User: The target is endonuclease III from Methanomicrobia, possibly just one domain of it: MDFSEKNRYLEKSVYSEKNNYSKNNDYSKNNDYSEKDLFSGKGVYCLIFENSACKLEIGKKGEFSFSPGFHIYVGSALGSGGLKRVQRHINLSRKRDRNPKWHVDYLHLSPAFRLVSAVYAFTSERFECALASRIGGDSVYGFGCTDCTCSSHLFYRIKNPLSEVTEAFEALGLSALVLEL
The starting design is a 73-residue minibinder: MSDEEDREIRAQLPALRFVLSMRPAAQDDEDERLEKELESVLAAASSASSSEERRRRLREAHRIYREIFRRRR

Backbone model:
């Protein structure tokens, strides 16, 4: 499968095909159905990467070794911009057009990593550590944990964890929305 | 309910419509029925005259979406 085509298709299908799929005189379609409105709010999210075995230098944290399989990153969208942070992640993974700002950006920029899903939920409450704790298991110690007590926000799985991640959202009372990329 | 809270509820409607549109094609009659039900609930949420009704409809929509997602293969 051509990842460039899939990523470009996602961008275009958001604007062109899906705005018209109902074929109704629906006032919400006329008012709020735009790319920027898909992420209008605060929340919590997971990014699911598929990766080959590799070693990466992650900023000043040094070198990390990654087993092949999948990685789950848990992030918060409670700051300015809110869930538009998910859109930023998707755009960076597709375009690879900017220097890394966050540690997770090194994954987006690595050819060994492909962002395959984003799972997010709207909430004004802090669920980042609760979600990370519910996911648990094999983790990359210390990754992404600057402002919380949990030991990691990046977790490893041998198999695609999409169903597991959505179940973790549901167990916390979060209404998960899934983007397969 | 405040205008800001209601705006946050309304912001979820286009997100839910989008993720619904990205789902795999319906695989059986039950998937098709669930999709029609969800579309109906989303339309009701969009036309709701009160924030309380809109929130109720949105919770219902999320419940149906979750079932659709669980059934996919």
């Amino acid at each position: 499968m051509d990842f460039s085509e899939k990523n470009r298709y996602l961008e275009k299908s958001v604007y062109s095909e899906k705005n018209n799929y109902s074929k109704n005189n629906d006032y919400s379609k006329n008012n709020d159905y735009s790319e920027k409105d898909l992420f209008s709010g605060k929340g919590v999210y997971c990014l699911i990467f598929e990766n080959s075995a590799c070693k990466l230098e992650i900023g000043k944290k040094g070198e990390f070794s990654f087993s092949p399989g999948f990685h789950i990153y848990v992030g918060s969208a409670l700051g300015s911009g809110g869930l538009k942070r998910v859109q930023r992640h998707i755009n960076l993974s597709r375009k690879r057009d900017r220097n890394p700002k966050w540690h997770v950006d090194y994954l987006h920029l690595s050819p060994a990593f492909r962002l395959v899903s984003a799972v997010y939920a709207f909430t004004s409450e802090r669920f980042e550590c609760a979600l990370a704790s519910r996911i648990g298991g094999d983790s990359v110690y210390g990754f992404g944990c600057t402002d919380c007590t949990c030991s990691s926000h990046l977790f490893y799985r041998i198999k695609n964890p999409l169903s597991e991640v959505t179940e973790a959202f549901e167990a916390l009372g979060l209404s998960a929305l899934v983007l397969e990329l | 309910m405040s205008d800001e809270e209601d705006r946050e509820i309304r912001a979820q409607l286009p997100a839910l419509r989008f993720v619904l549109s990205m789902r795999p094609a319906a695989q059986d009659d039950e998937d098709e029925r669930l999709e029609k039900e969800l579309e109906s609930v989303l339309a009701a949420a969009s036309s709701a005259s009160s924030s309380e009704e809109r929130r109720r409809r949105l919770r219902e929509a999320h419940r149906i979406y979750r079932e659709i997602f669980r059934r996919r293969r």
Where do they meet?

Model: Binder helix 1 lies against target L38, F122 and L177, while helix 3 meets the target's L177, V178 and E170. All structures and outcomes here are computed, with no affinity measured.

User: Imagine changing binder Q to M at position 12, R to Y at 17 and S to Y at 21. Q12 rests on target F122, R17 has no steady contact, and S21 grazes target Y21. How does affinity compare?

Model: It is predicted to be far lower, with no reliable placement on the target. Two new rings may crowd helix 1, but the changes cannot be separated.

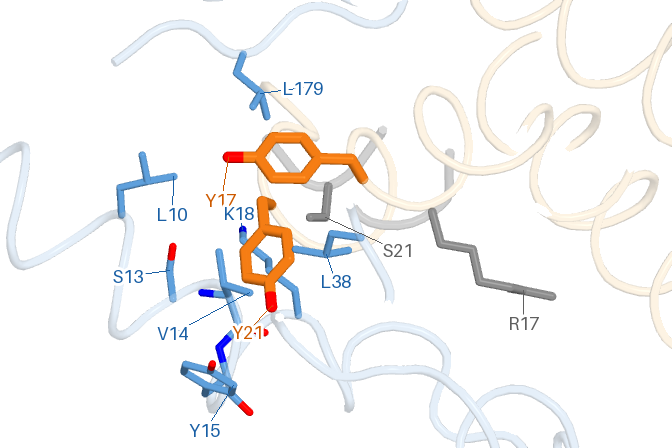
S to Y at 21 and R to Y at 17 near target L10, Y15 and L38, with old side chains gray, new ones orange and target residues blue. Here and below, any dashes link polar atoms that lie close in one sampled model; the text counts only contacts that most of the models share.

User: Would F to L at 18, M to S at 22 and Y to F at 65 disrupt binding? F18 touches target L10, Y33, L38 and L179, and M22 brushes L10 and E180. Y65 lies on target L177 and hydrogen-bonds to the V178 backbone.

Model: Yes, predicted binding drops sharply, and no convincing complex forms. Phenylalanine lacks tyrosine's hydroxyl, so the lost hydrogen bond is one suspect.

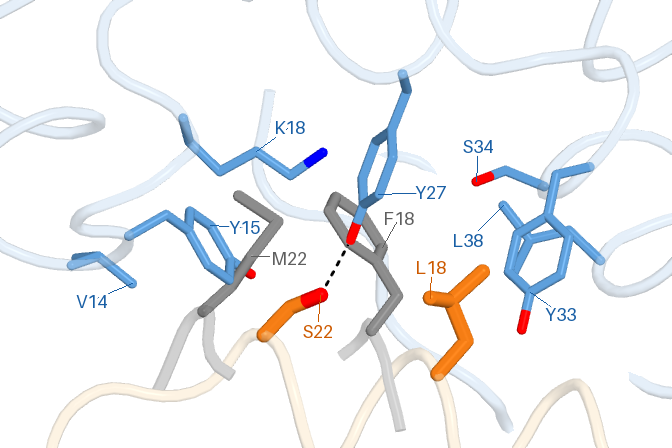
F to L at 18 and M to S at 22, near target Y15, Y33 and L38.

User: Is a mutant with A to R at 15, V to K at 19 and R to V at 70 stronger or weaker? These positions meet target L38 and F122, L177, and E170 respectively, the last through a salt bridge.

Model: Much weaker in the prediction, with its position uncertain. Long, charged side chains probably suit this hydrophobic patch poorly.

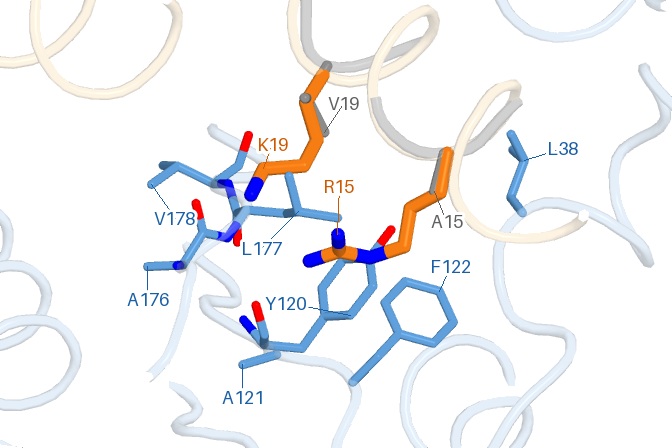
A to R at 15 and V to K at 19, near target L38, F122 and L177.

User: Is binding worse or better with A to I at 15, S to E at 21 and R to N at 70? Again, A15 sits on target L38 and F122, S21 skims Y21, and R70 pairs with E170.

Model: The model makes it far worse and finds no dependable pose. Isoleucine is hydrophobic, so size may matter at 15, though this mutant also removes the salt bridge.

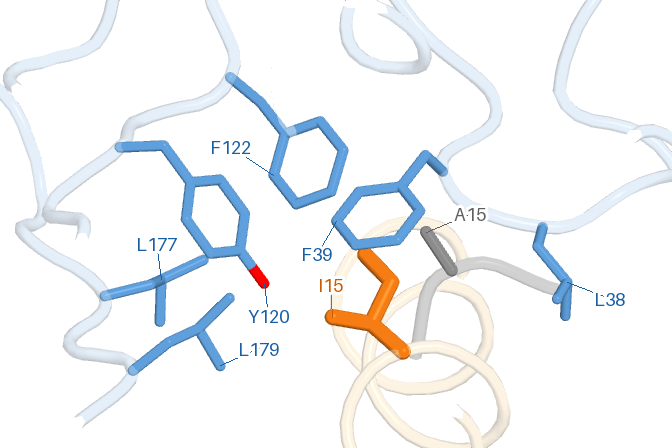
A to I at 15, near target L38, Y120 and F122.

User: Suppose we change E to M at 8 and F to V at 18. E8 has no lasting contact, while F18 meets target L10, Y33, L38 and L179. What happens to affinity?

Model: Predicted affinity is far higher, making this the best design so far. M8 lies on target F122 and T123, and V18 keeps only L38. The binder shifts: its P14 reaches target D37, its M22 reaches L179, and its V19 leaves L177. Methionine's flexible, nonpolar chain plausibly suits the F122 ring, and the smaller valine may let the helix settle, but neither is tested alone.

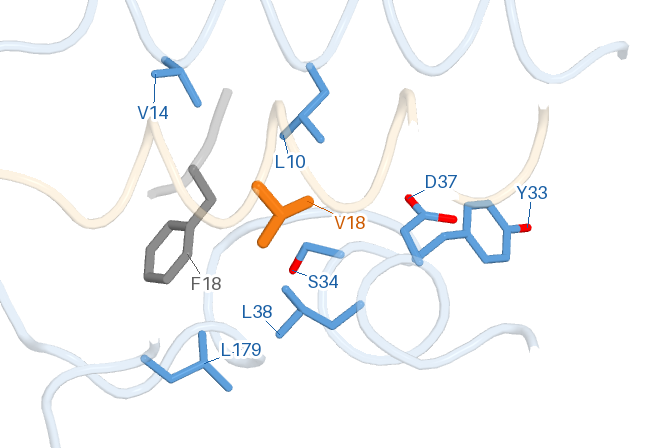
F to V at 18, near target Y33, L38 and L179.

User: Building on that, do A to T at 11, Y to K at 65 and R to I at 73 disrupt binding? A11 touches target S40 and F122, Y65 holds L177 and the V178 backbone, and R73 grazes S163.

Model: Yes, severely, according to the prediction, which cannot place the binder with confidence. Threonine may be too bulky at 11, and lysine is a poor substitute for tyrosine's ring.

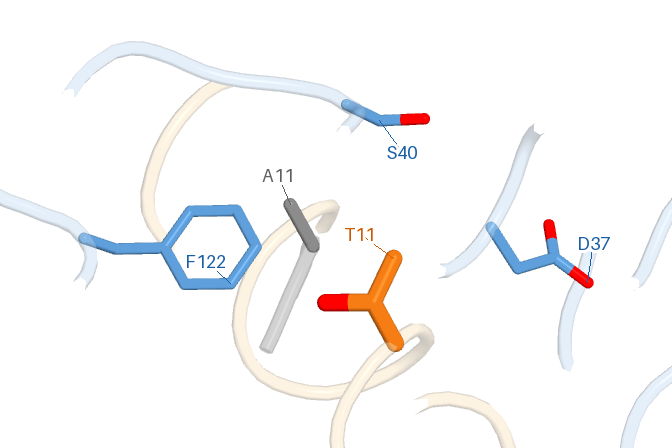
A to T at 11, near target D37, S40 and F122.

User: What about R to Q at 10, L to Y at 13 and R to K at 17? None has a steady target contact. Stronger or weaker?

Model: Far weaker, as modelled, without a settled pose. The earlier contacts don't explain this.

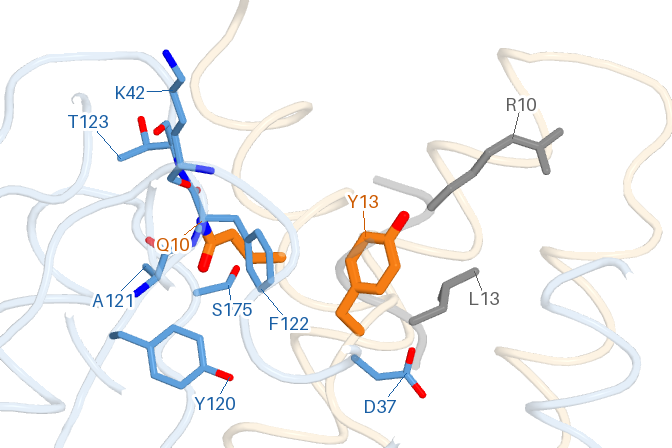
L to Y at 13 and R to Q at 10, near target D37, F122 and T123.

User: Is binding worse or better with M to L at 22, L to I at 42 and H to F at 62? M22 rests on target L179, L42 makes no steady contact, and H62 touches S175.

Model: Better in the prediction, so this becomes the best design so far. F62 touches target L177 as well as S175, L22 only brushes L179, and I42 stays clear. The pose moves, returning binder V19 to target L177 and drawing Y65 off it. A nonpolar ring likely suits that leucine better than histidine does, though the changes share the credit.

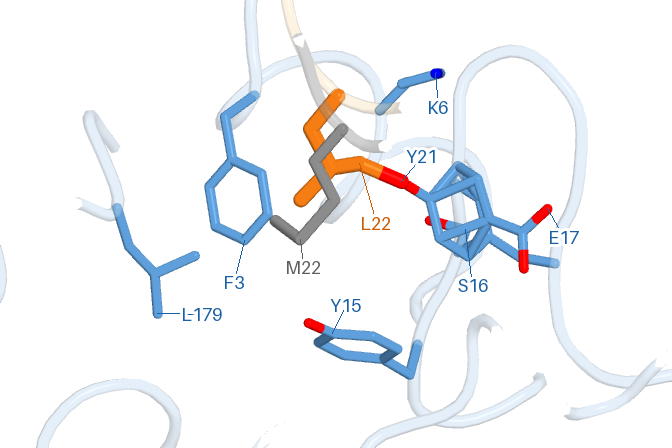
M to L at 22, near target Y15, Y21 and L179.

User: Picture A to R at 15, L to V at 16 and R to S at 66. A15 sits on target L38 and F122, now with a backbone-to-backbone hydrogen bond to D37. L16 touches target L177, and R66 forms a salt bridge with E170. How does affinity compare?

Model: Expected affinity is far lower, and the placement is unreliable. Arginine may stop the backbones approaching, while the shorter replacements may fall short of their partners.

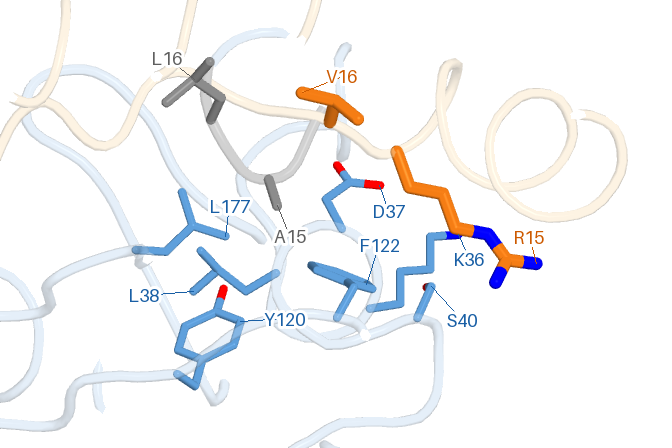
A to R at 15 and L to V at 16, near target L38, F122 and L177.

User: Would P to A at 14, E to R at 39 and F to L at 69 disrupt binding? P14 touches target D37, E39 has no steady partner, and F69 covers L162, T166 and V178.

Model: No, they enhance predicted binding, giving a new best design so far. A14 keeps target D37, L69 keeps only V178, and R39 has no steady contact. Binder Y65 regains target L177, while M8 loses a contact with S124. Replacing proline may steady helix 1 by restoring a backbone hydrogen-bond donor, but that change isn't isolated.

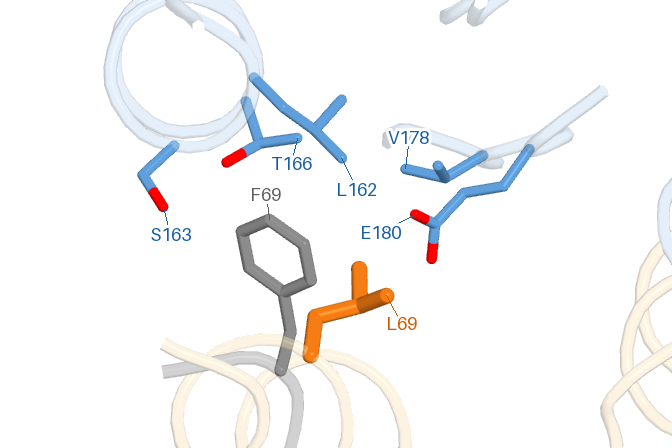
F to L at 69, near target L162, T166 and V178.

User: Is it stronger or weaker with A to V at 11, R to Q at 17 and P to E at 24? A11 lies on target S40 and F122, R17 now touches and hydrogen-bonds to Y33, and P24 has no steady contact.

Model: Much weaker, the model suggests, and the binder sits differently. V11 merely grazes target L38 and L177, Q17 loses Y33, and E24 brushes R94. Like threonine, branched valine may not fit at 11, and losing arginine's hydrogen bond could contribute.

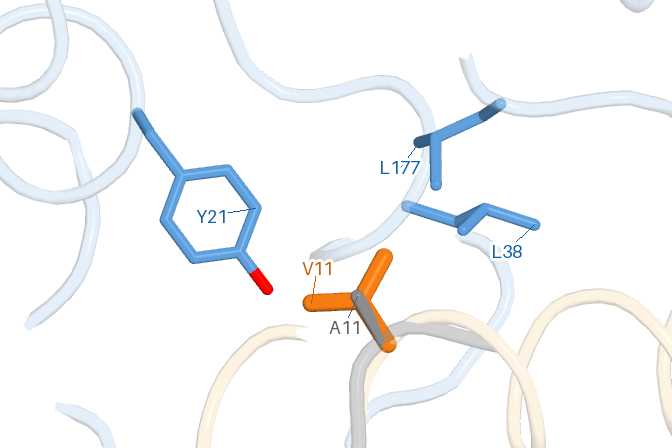
A to V at 11, near target Y21, L38 and L177.

User: Worse or better with A to L at 25, R to L at 70 and R to M at 73? A25 and, by now, R70 lack steady contacts. R73 touches target L162 and hydrogen-bonds to S163.

Model: Neither: predicted binding is about the same, so the best design so far stays. The pose shifts, and neither leucine engages the target. M73 loses the hydrogen bond but lies on target L162, S163 and T166, perhaps an even trade.

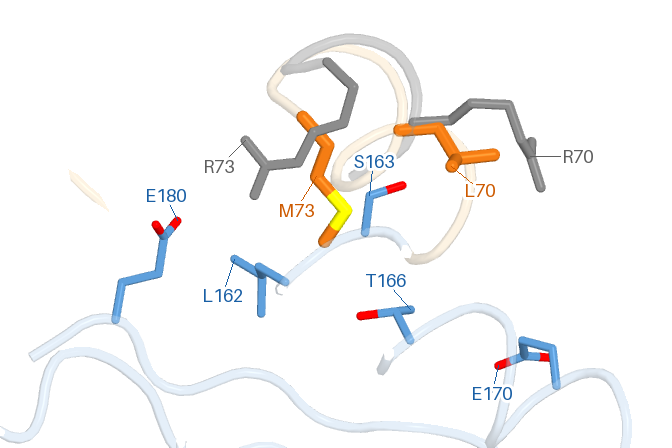
R to M at 73 and R to L at 70, near target L162, S163 and E170.

User: Consider Q to M at 12, R to M at 23 and F to Y at 62. Q12 rests on target F122, R23 skims E180, and F62 meets S175 and L177. Where does affinity go?

Model: Far down in the prediction, with no trustworthy pose. An added hydroxyl may be unwelcome beside target L177, but M12 also appeared in an earlier loss and could be responsible.

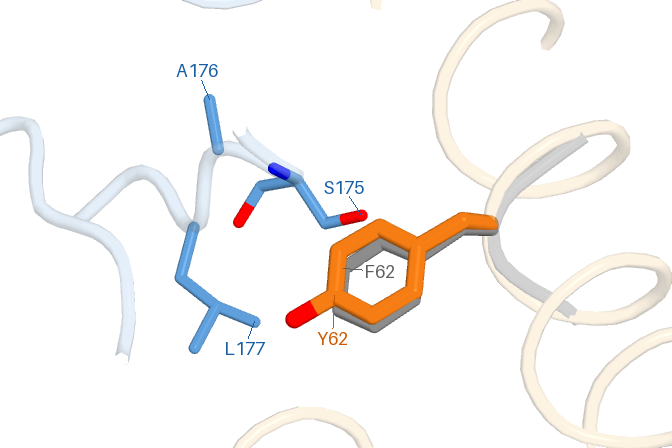
F to Y at 62, near target S175, A176 and L177.

User: Do A to R at 15, P to W at 24 and Y to E at 65 disrupt binding? A15 meets target D37, L38 and F122, P24 is free, and Y65 holds L177 and V178.

Model: Yes, computed binding falls steeply, leaving the pose unresolved. Both contact positions gain a charge against hydrophobic surface, a likely mismatch.

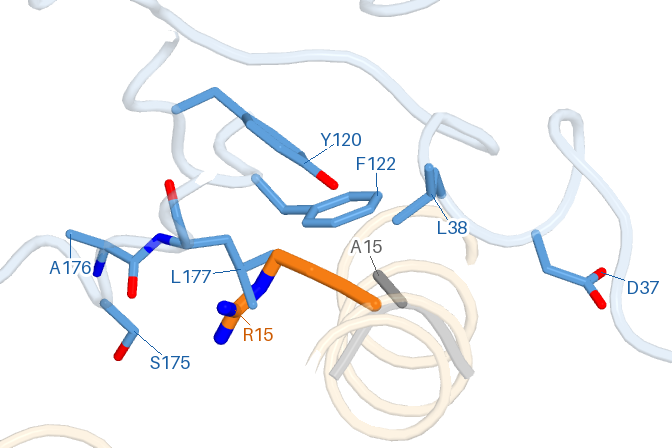
A to R at 15, near target D37, L38 and F122.

User: Stronger or weaker with M to L at 8, L to Q at 16 and S to A at 21? M8 touches target F122 and T123, L16 touches L177, and S21 has no steady partner.

Model: Weaker, by prediction. L8 adds target S124, Q16 still meets L177, and A21 stays clear. The binder shifts, and its Q12 reaches target L177 and S175, hydrogen-bonding to the latter's backbone. However, binder A15 loses its bond to target D37, and F62 leaves L177. Polar glutamine is probably a poorer partner for that leucine.

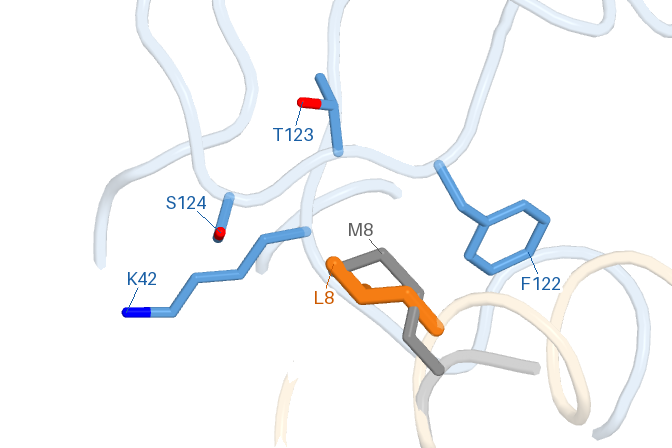
M to L at 8, near target F122, T123 and S124.

User: Is binding worse or better with A to H at 14, P to W at 24 and R to I at 39? Only A14 has a steady contact, with target D37.

Model: Far worse, as computed. In a shifted pose, H14 meets target F39, I39 meets L10, and W24 grazes F3 and N7. Binder A15 loses its bond to target D37, and V19 leaves L177. The bulkier residues may pull helix 1 out of position.

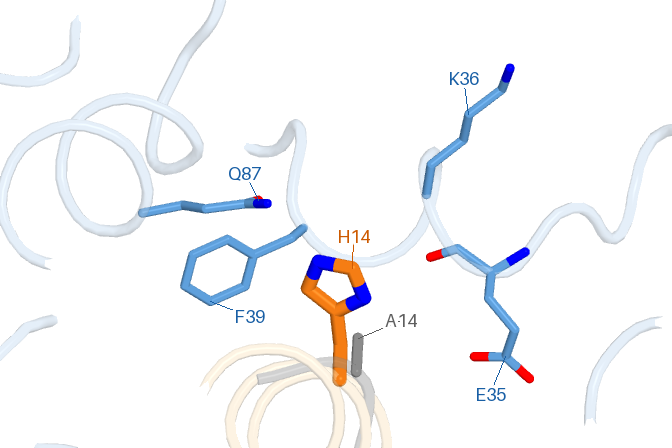
A to H at 14, near target E35, K36 and F39.

User: Which design is best overall, and what does this target want?

Model: The best carries M8, A14, V18, L22, R39, I42, F62 and L69, and is predicted to bind far better than the start: MSDEEDRMIRAQLAALRVVLSLRPAAQDDEDERLEKELRSVIAAASSASSSEERRRRLREAFRIYREILRRRR

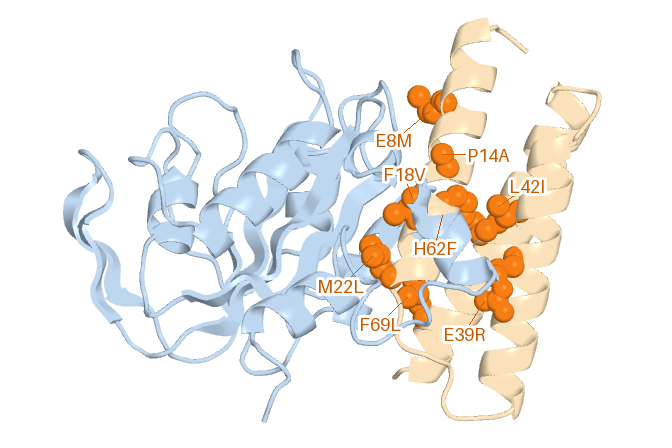
The final complex, with the target pale blue, the binder pale orange and side chains that differ from the start as orange spheres.

The predictions favor a close-fitting, largely nonpolar helix 1: methionine at 8 on target F122, small alanines at 11, 14 and 15 along D37, L38, S40 and F122, and valine at 18 on Y33 and L38. Binder Q12 also rests on target F122, and R17 hydrogen-bonds to Y33.

Target L177 is best served by hydrophobic partners, namely binder L16, V19, F62 and Y65, the last also bonding to the V178 backbone. Binder L69 touches target V178 and R66 meets E170, while positions 25, 70 and 73 look tolerant.

The predictions argue against enlarging 11 or 15, replacing Y65, or putting polar or charged groups against target L177. Since every mutant combines changes, each single-position preference remains an inference.